# Side-chain swaps in a minibinder against a nitronate monooxygenase domain-containing protein

The target is a nitronate monooxygenase domain-containing protein from commelinids.

Target sequence: MNHIEVLKAVRLRSNCSSGILDGFLLQDGLISLLPRVVDLVSDCDITVIAAGGIVDARGYVAALILGAHGVCLGTRFLATHESFAHPYYKQKLLEYNETNYTNVFGRSRWPGAPHRVLRTPFYTEWRHFPDDENEENQPVIGHSVIHGVPKEIHRFAGTIPNATTTGDLDCMVMYAGEGVGMIKEILPAAEVLRKLIEEAQQIIQQKFSHV

Starting binder: MKFKQRFFAFISEDGSFFVYNLRKEMAKKFIKKEKIKTEEELSKKFKEYLKKAFGNGVIVEYELENS

Backbone model:
């Protein structure tokens, strides 16, 4: 168990062969991509973690059927007590049910990496931010500590507000998946995990008993 | 050796959130490699493995009832 790979929209963490995932077309849908990756690495000691659009037990079971060893449930676990996201960001996840796919944030640090964000007033005002501009020369709007290091947060930075962040939080990036409207409260992470697994067992037991 | 199936959720400080299903086959390899003898050791050592692989974070787990 030396390597864990996370598919689509998440950084790879591997000590053996992370470069394999860099060669896939990231525009493929998860349903087609995941089995291909699982098959490709079947002879390797690589753990496959599926990511992208997985919001509940249905998506979890589907990913497991396609061969994943685990799943990312970014927005649901972001909305937990244990998440290091700023409390204000967590509250915004409860307030919004709409998101937009965009390229406004983090252009210098992550060129060509579109992302999905809450449809906040700030995003709505700046969604047409000129394509030839980026966060490098933008005003400092806040400060965070990241991996123990103090950092300035510039307008349009791709850095989310974490528990240490100060400044103009309404102007900071707030990533969220399409399923954010399903999130109605901040929960303990253990409860989110328990519900996920119990619901997955119900799906398997009830929907596949005659397959 | 008949250990319960375990699921882990890793909540990283850098915003990485995932659920890992420690499947029977992988658990057997890990138990043998780490010379694990109890459920408590399995939980502790696998959490240490995840932190080494993914950095600082909170790890919660769910044990599936005996089958």
């Amino acid at each position: 168990m030396n390597h864990i790979e996370v598919l689509k929209a998440v950084r790879l963490r591997s000590n053996c062969s992370s470069g394999i995932l860099d060669g896939f077309l990231l525009q493929d849908g998860l349903i087609s991509l995941l089995p291909r990756v699982v098959d490709l690495v079947s002879d390797c000691d690589i753990t496959v973690i599926a990511a992208g659009g997985i919001v509940d037990a249905r998506g979890y079971v589907a990913a497991l059927i396609l061969g994943a060893h685990g799943v990312c449930l970014g927005t649901r676990f972001l909305a937990t007590h244990e998440s290091f996201a700023h409390p204000y960001y967590k509250q915004k996840l409860l307030e919004y049910n709409e998101t937009n796919y965009t390229n406004v944030f983090g252009r210098s640090r992550w060129p060509g990496a579109p992302h999905r964000v809450l449809r906040t007033p700030f995003y709505t005002e700046w969604r047409h931010f000129p394509d030839d501009e980026n966060e490098e020369n933008q005003p400092v709007i806040g400060h965070s500590v990241i991996h123990g290091v103090p950092k300035e947060i510039h307008r349009f930075a791709g850095t989310i507000p974490n528990a240490t962040t100060t400044g103009d939080l309404d102007c900071m990036v707030m990533y969220a998946g399409e399923g954010v409207g399903m999130i109605k409260e901040i929960l303990p992470a253990a409860e989110v995990l328990r519900k996920l697994i119990e619901e997955a067992q119900q799906i398997i037991q009830q929907k596949f008993s005659h397959v | 050796m008949k250990f319960k199936q375990r699921f882990f959720a890793f909540i990283s400080e850098d915003g990485s959130f995932f659920v890992y299903n420690l499947r029977k086959e992988m658990a057997k390899k890990f138990i043998k490699k780490e010379k694990i003898k109890t459920e408590e050791e399995l939980s502790k050592k696998f959490k240490e493995y995840l932190k080494k692989a993914f950095g600082n974070g909170v790890i919660v787990e769910y044990e599936l009832e005996n089958s």

All structures here are models, and each verdict on binding comes from computation rather than measurement.

## E61→I

This swap in the binder's third strand is predicted to weaken binding. Glutamate and isoleucine alike only graze target L193, so the hydrophobic replacement finds little to bury. Binder F18 gains packing against target I49, and the contacts leave the decline unexplained. The starting design remains the running best.

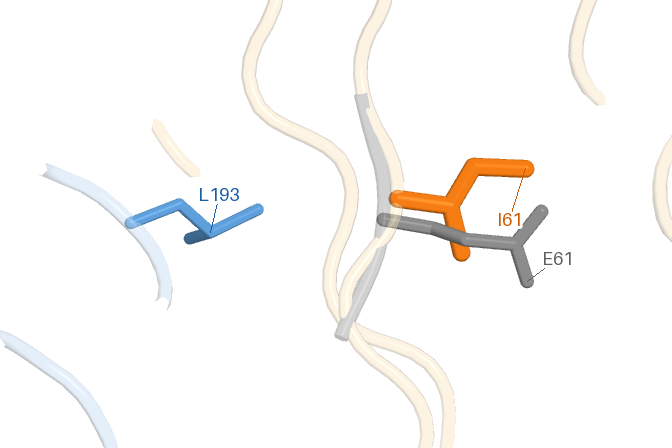
E61→I beside target L193, with the old side chain in gray, the new one in orange and target residues in blue. Here and below, any dashes link polar atoms that lie close in one sampled model; the text goes by what most predictions agree on, which may be fewer bonds.

## D14→E

Predicted binding is essentially unchanged by D14→E. The loop aspartate hardly reaches target H147, whereas the longer glutamate packs against it and forms a hydrogen bond. Such a bond may do little more than replace one to water. The swap is not kept.

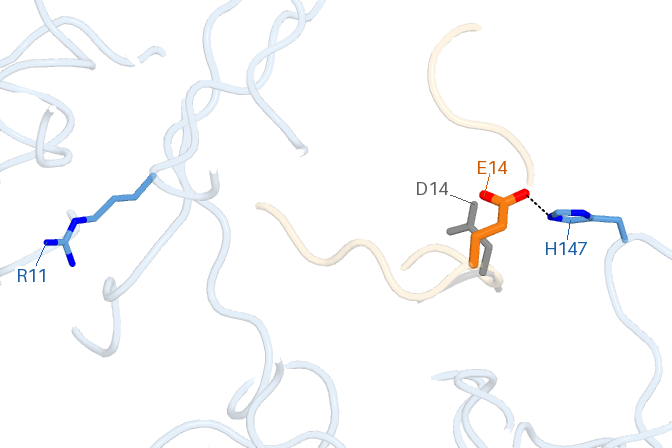
D14→E with target R11 and H147.

## F17→M and F18→Y

Together these swaps are expected to reduce affinity, and both are dropped. The binder's loop residue F17 lies against target G74, F77, L78 and S83. Methionine keeps only the F77 packing, though its backbone bonds to target L73. In the second strand, Y18 adds target I49 to the existing C72 contact. Binder I11 also loses target F77 and A189, so thinner hydrophobic packing is a plausible cause, but neither swap is isolated.

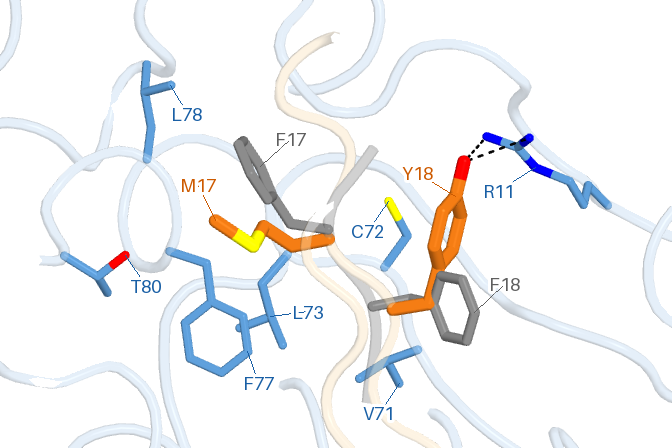
F17→M and F18→Y near target C72, L73, F77 and L78.

## F7→V and M26→R

This candidate is predicted to strengthen binding and becomes the running best. In the first strand, valine preserves the phenylalanine's contact with target I197. In the first helix, methionine packs on target M1, while arginine hydrogen-bonds to target T47 and the I46 backbone and lies against T47 and H69. Its long, donor-rich side chain suits this polar strand edge and may account for the gain, although the swaps arrive together.

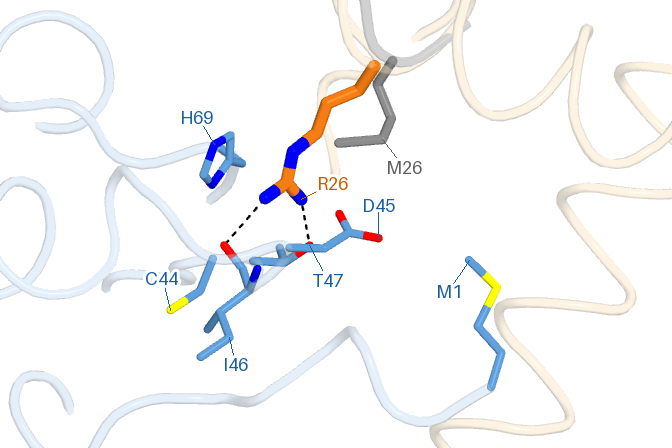
M26→R with target M1, I46, T47 and H69.

## V19→A and R23→Y

Predicted binding is reduced with this pair, which is set aside. From the binder's second strand, V19 fills a hydrophobic site lined by target Y60, L73, F77, L193 and L196. Alanine retains the backbone hydrogen bond to target V71 but loses all of that packing. Binder position 23 only brushes target L64 and A68 with either side chain, making the emptied site the likelier cause.

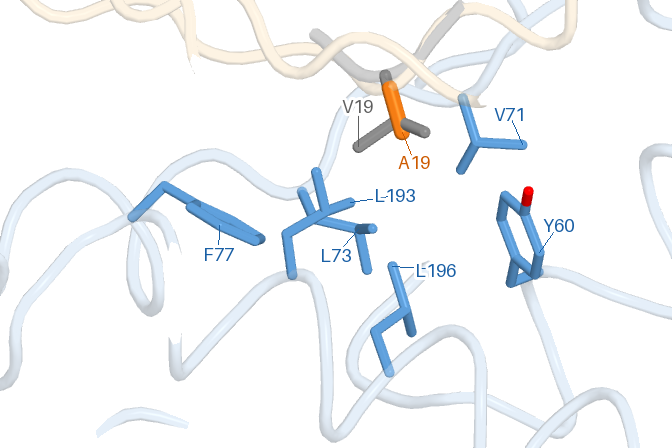
V19→A among target Y60, V71, L73, F77, L193 and L196.

## E13→F, N21→V and Y62→L

The combination is predicted to be severely damaging and is not retained. The binder's loop position 13 goes from skimming target F84 to packing on it. In the second strand, V21 exchanges a hydrogen bond to target Y60 for packing on Y60 and L64. In the third, Y62 spans the helical target residues L193, R194, I197 and E198, of which leucine reaches only L193 and I197. Binder V19 and V60 lose packing too. Reduced coverage of this helix could explain the fall, though the other swaps may contribute.

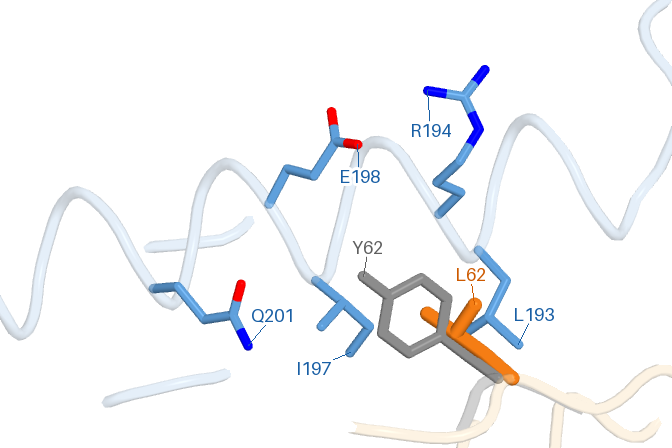
Y62→L against target L193, R194, I197 and E198.

## Y20→V and Y49→F

These swaps are predicted to be tolerated, leaving the running best in place. Binder position 20, in the second strand, moves its packing from target T47 to I49. In the second helix, F49 gives up the tyrosine's contacts with target M1 and I4 and merely grazes T47. The pose shifts and binder K33 forms a salt bridge with target D45, so gains may offset losses.

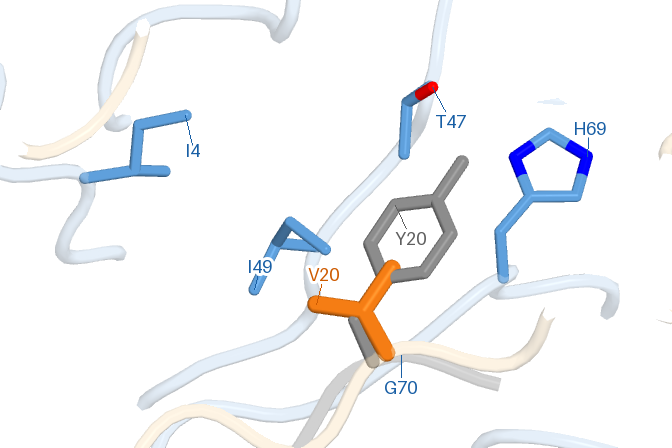
Y20→V near target T47, I49 and H69.

## A9→L

A9→L alone is expected to reduce affinity sharply, so alanine stays. This first-strand residue faces target F77 and L193. Leucine keeps both and adds A189, but binder I11 loses target S83 and A189, and binder V58 loses target E82. The space appears to suit a small side chain, with a larger one prying its neighbours off the surface.

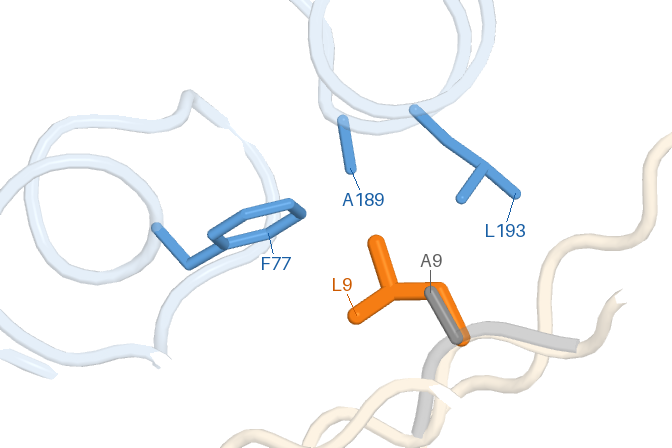
A9→L with target F77, A189 and L193.

## S16→N

Predicted binding is improved by S16→N, which enters the running best. Neither side chain in this binder loop holds a steady target contact, but nearby D14 gains a hydrogen bond to target H147. Asparagine may favor a useful loop shape. The new bond is an incomplete explanation, since D14→E reached the same histidine without benefit.

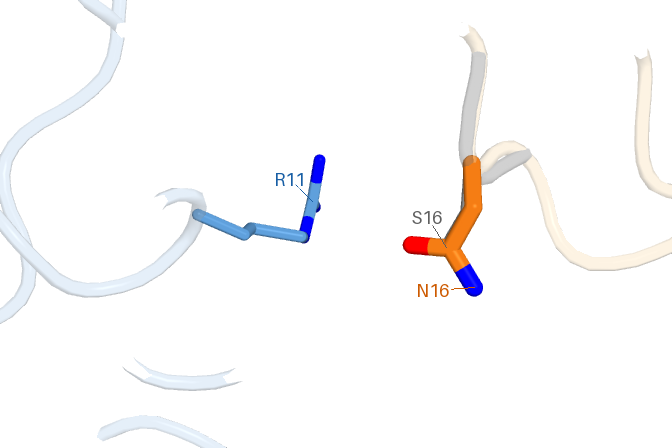
S16→N with target R11.

## Y20→I and A53→N

This pair leaves predicted binding about level and is not adopted. Like valine before it, binder I20 packs on target I49 instead of T47, suggesting that either neighbour on the target strands will serve. In the binder's second helix, A53 has no steady partner, while asparagine packs on target I4.

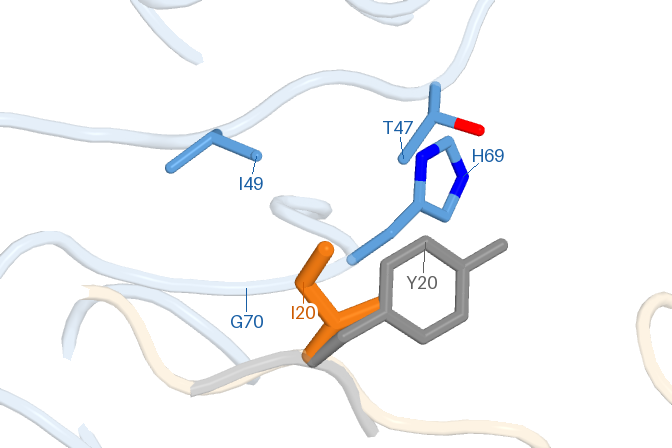
Y20→I near target T47, I49 and H69.

## A53→N

On its own, A53→N is predicted to be tolerated, and the running best stands. This time neither alanine nor asparagine engages the target steadily, so the earlier I4 contact looks incidental. Binder R23 loses a hydrogen bond to the target L64 backbone at no apparent cost.

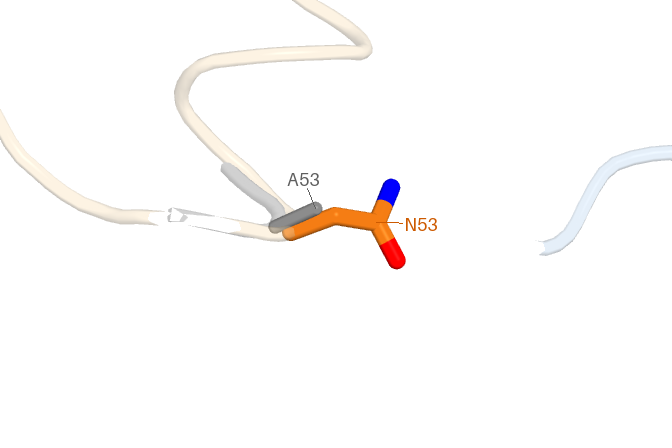
A53→N, with no target residue close enough to be drawn.

## K33→R, A53→N and V58→T

No appreciable change in affinity is expected from these swaps, and none is kept. In the binder's first helix, K33 scarcely meets target M1. Arginine forms a salt bridge with target D45 but also approaches the positive target R13, so attraction and repulsion may cancel. Binder N53 again has no steady partner, and T58 in the third strand packs on target E82 as the similarly shaped valine does.

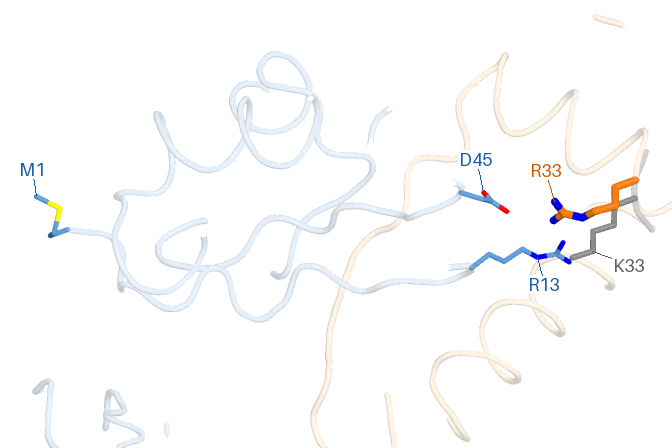
K33→R with target M1, R13 and D45.

## D14→Y, G15→I and K33→E

This candidate is predicted to weaken binding greatly and is discarded. In the binder's loop, Y14 replaces the hydrogen bond to target H147 with packing, and I15 reaches target I160 where glycine had no steady contact. Binder E33 loses even the lysine's glancing contact with target M1. Meanwhile, binder R26 loses its hydrogen bonds to target I46 and T47 and its packing on H69. That disruption may matter, as may losing a flexible glycine, but the causes cannot be separated.

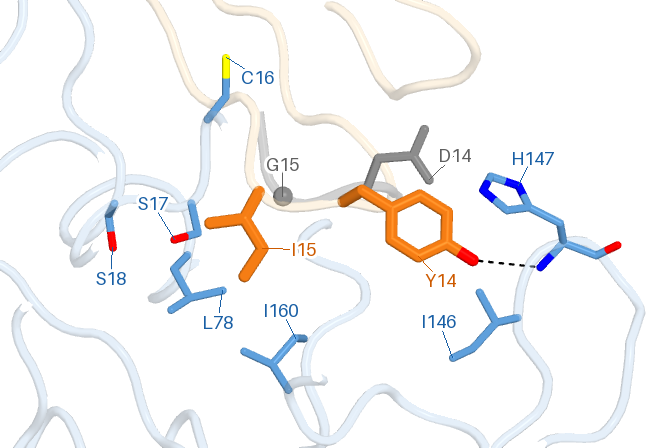
G15→I and D14→Y near target L78, H147 and I160.

## F8→V, R26→Y and Y62→K

Predicted binding is far lower with these swaps, so the running best is unaltered. Binder position 8, in the first strand, loses only a marginal contact with target L193. Binder Y26 still engages target H69 but forfeits the arginine's salt bridge to D45 and hydrogen bonds to I46 and T47. Binder K62 keeps target L193 and I197 while losing R194 and E198. Either the polar network or the helix packing could account for the drop.

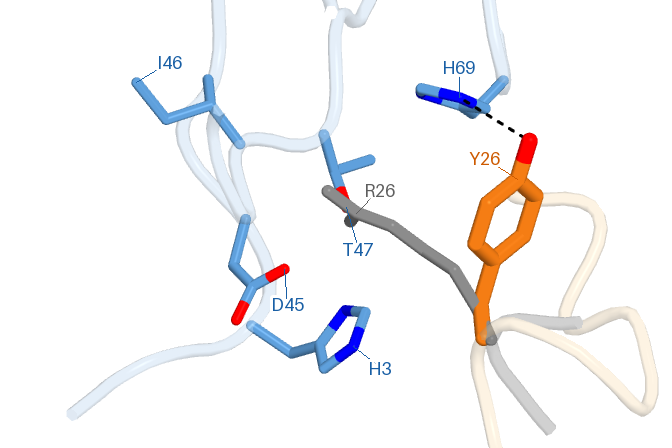
R26→Y with target D45, I46, T47 and H69.

## F17→H, N21→Y and A53→N

The set is predicted to be advantageous and becomes the running best. Binder H17 preserves packing on target G74, F77 and L78, though the backbone bond to L73 goes. Unlike methionine, it keeps a flat ring against this patch. Binder Y21 trades the hydrogen bond to target Y60 for packing on L64, retaining its backbone bond to H69. Binder N53 just brushes target R11. Because A53→N alone was neutral, the gain probably arises at position 17, position 21 or both.

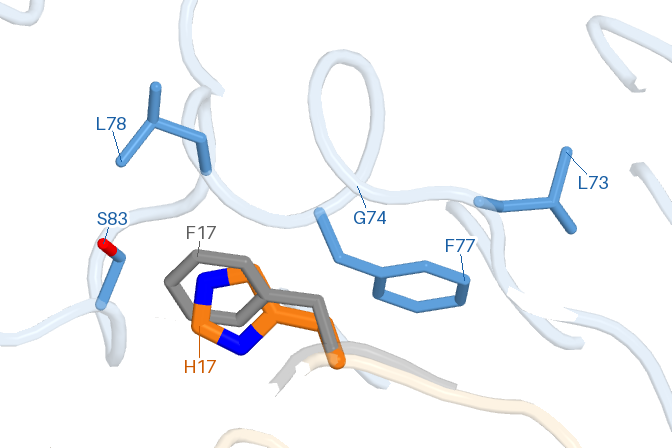
F17→H against target L73, G74, F77 and L78.

## E13→F, F54→I and Y62→L

These swaps are expected to reduce affinity substantially and are not carried forward. Binder E13 already packs on target F84, so phenylalanine adds no new partner. In the second helix, I54 gains a contact with target V10. Binder L62 again loses target R194, and binder V60 loses target L193. Every candidate replacing Y62 fares much worse in the predictions, which implicates the tyrosine, although it is never changed alone and E13→F accompanies both leucine swaps.

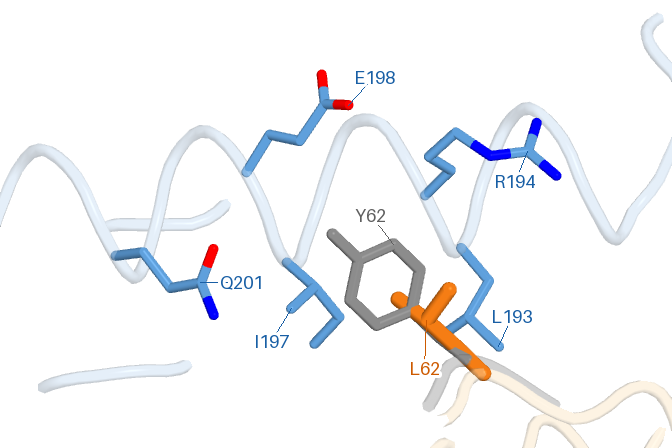
Y62→L beside target L193, R194 and I197.

## The resulting design

The best design overall carries F7→V, S16→N, F17→H, N21→Y, M26→R and A53→N. Its interface is modelled with confidence, and its predicted binding is far stronger than that of the starting binder.

Final binder: MKFKQRVFAFISEDGNHFVYYLRKERAKKFIKKEKIKTEEELSKKFKEYLKKNFGNGVIVEYELENS

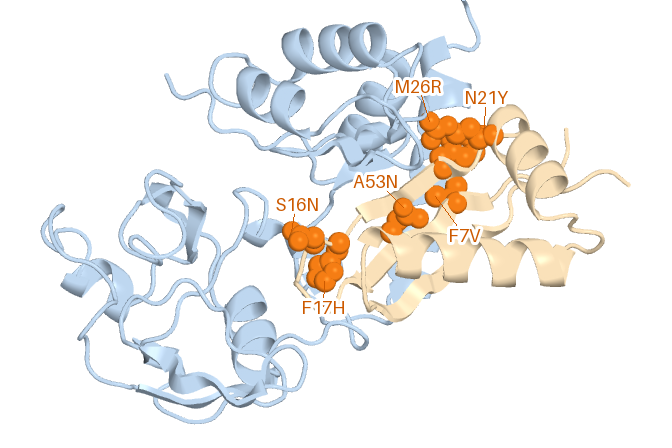
The final complex, with the target in pale blue, the binder in pale orange and side chains that differ from the start as orange spheres.

## What the target asks of a binder

The predictions favor a binder strand that pairs, through the backbones of positions 19 and 21, with target V71 and H69, beside a closely fitted hydrophobic face. Over target F77, A189 and L193, that face combines a small residue at binder position 9 with aliphatic side chains at 11, 19 and 60. The favored designs also place tyrosine at 62 along the target's L193–I197 helix, a flat ring at 17 against target G74, F77 and L78, and arginine at 26 beside target I46 and T47. Asparagine at 16 is favored, apparently indirectly, and tyrosine at 21 belongs to an improved combination. Binder positions 20, 53 and 58 tolerate the alternatives tried.

The predictions argue against enlarging binder A9 or placing isoleucine at 61 and, less certainly because other swaps came along, against shrinking V19, replacing Y62 or R26, or crowding the loop at 14 and 15. Added peripheral contacts offer little predicted benefit, especially when the central packing loosens.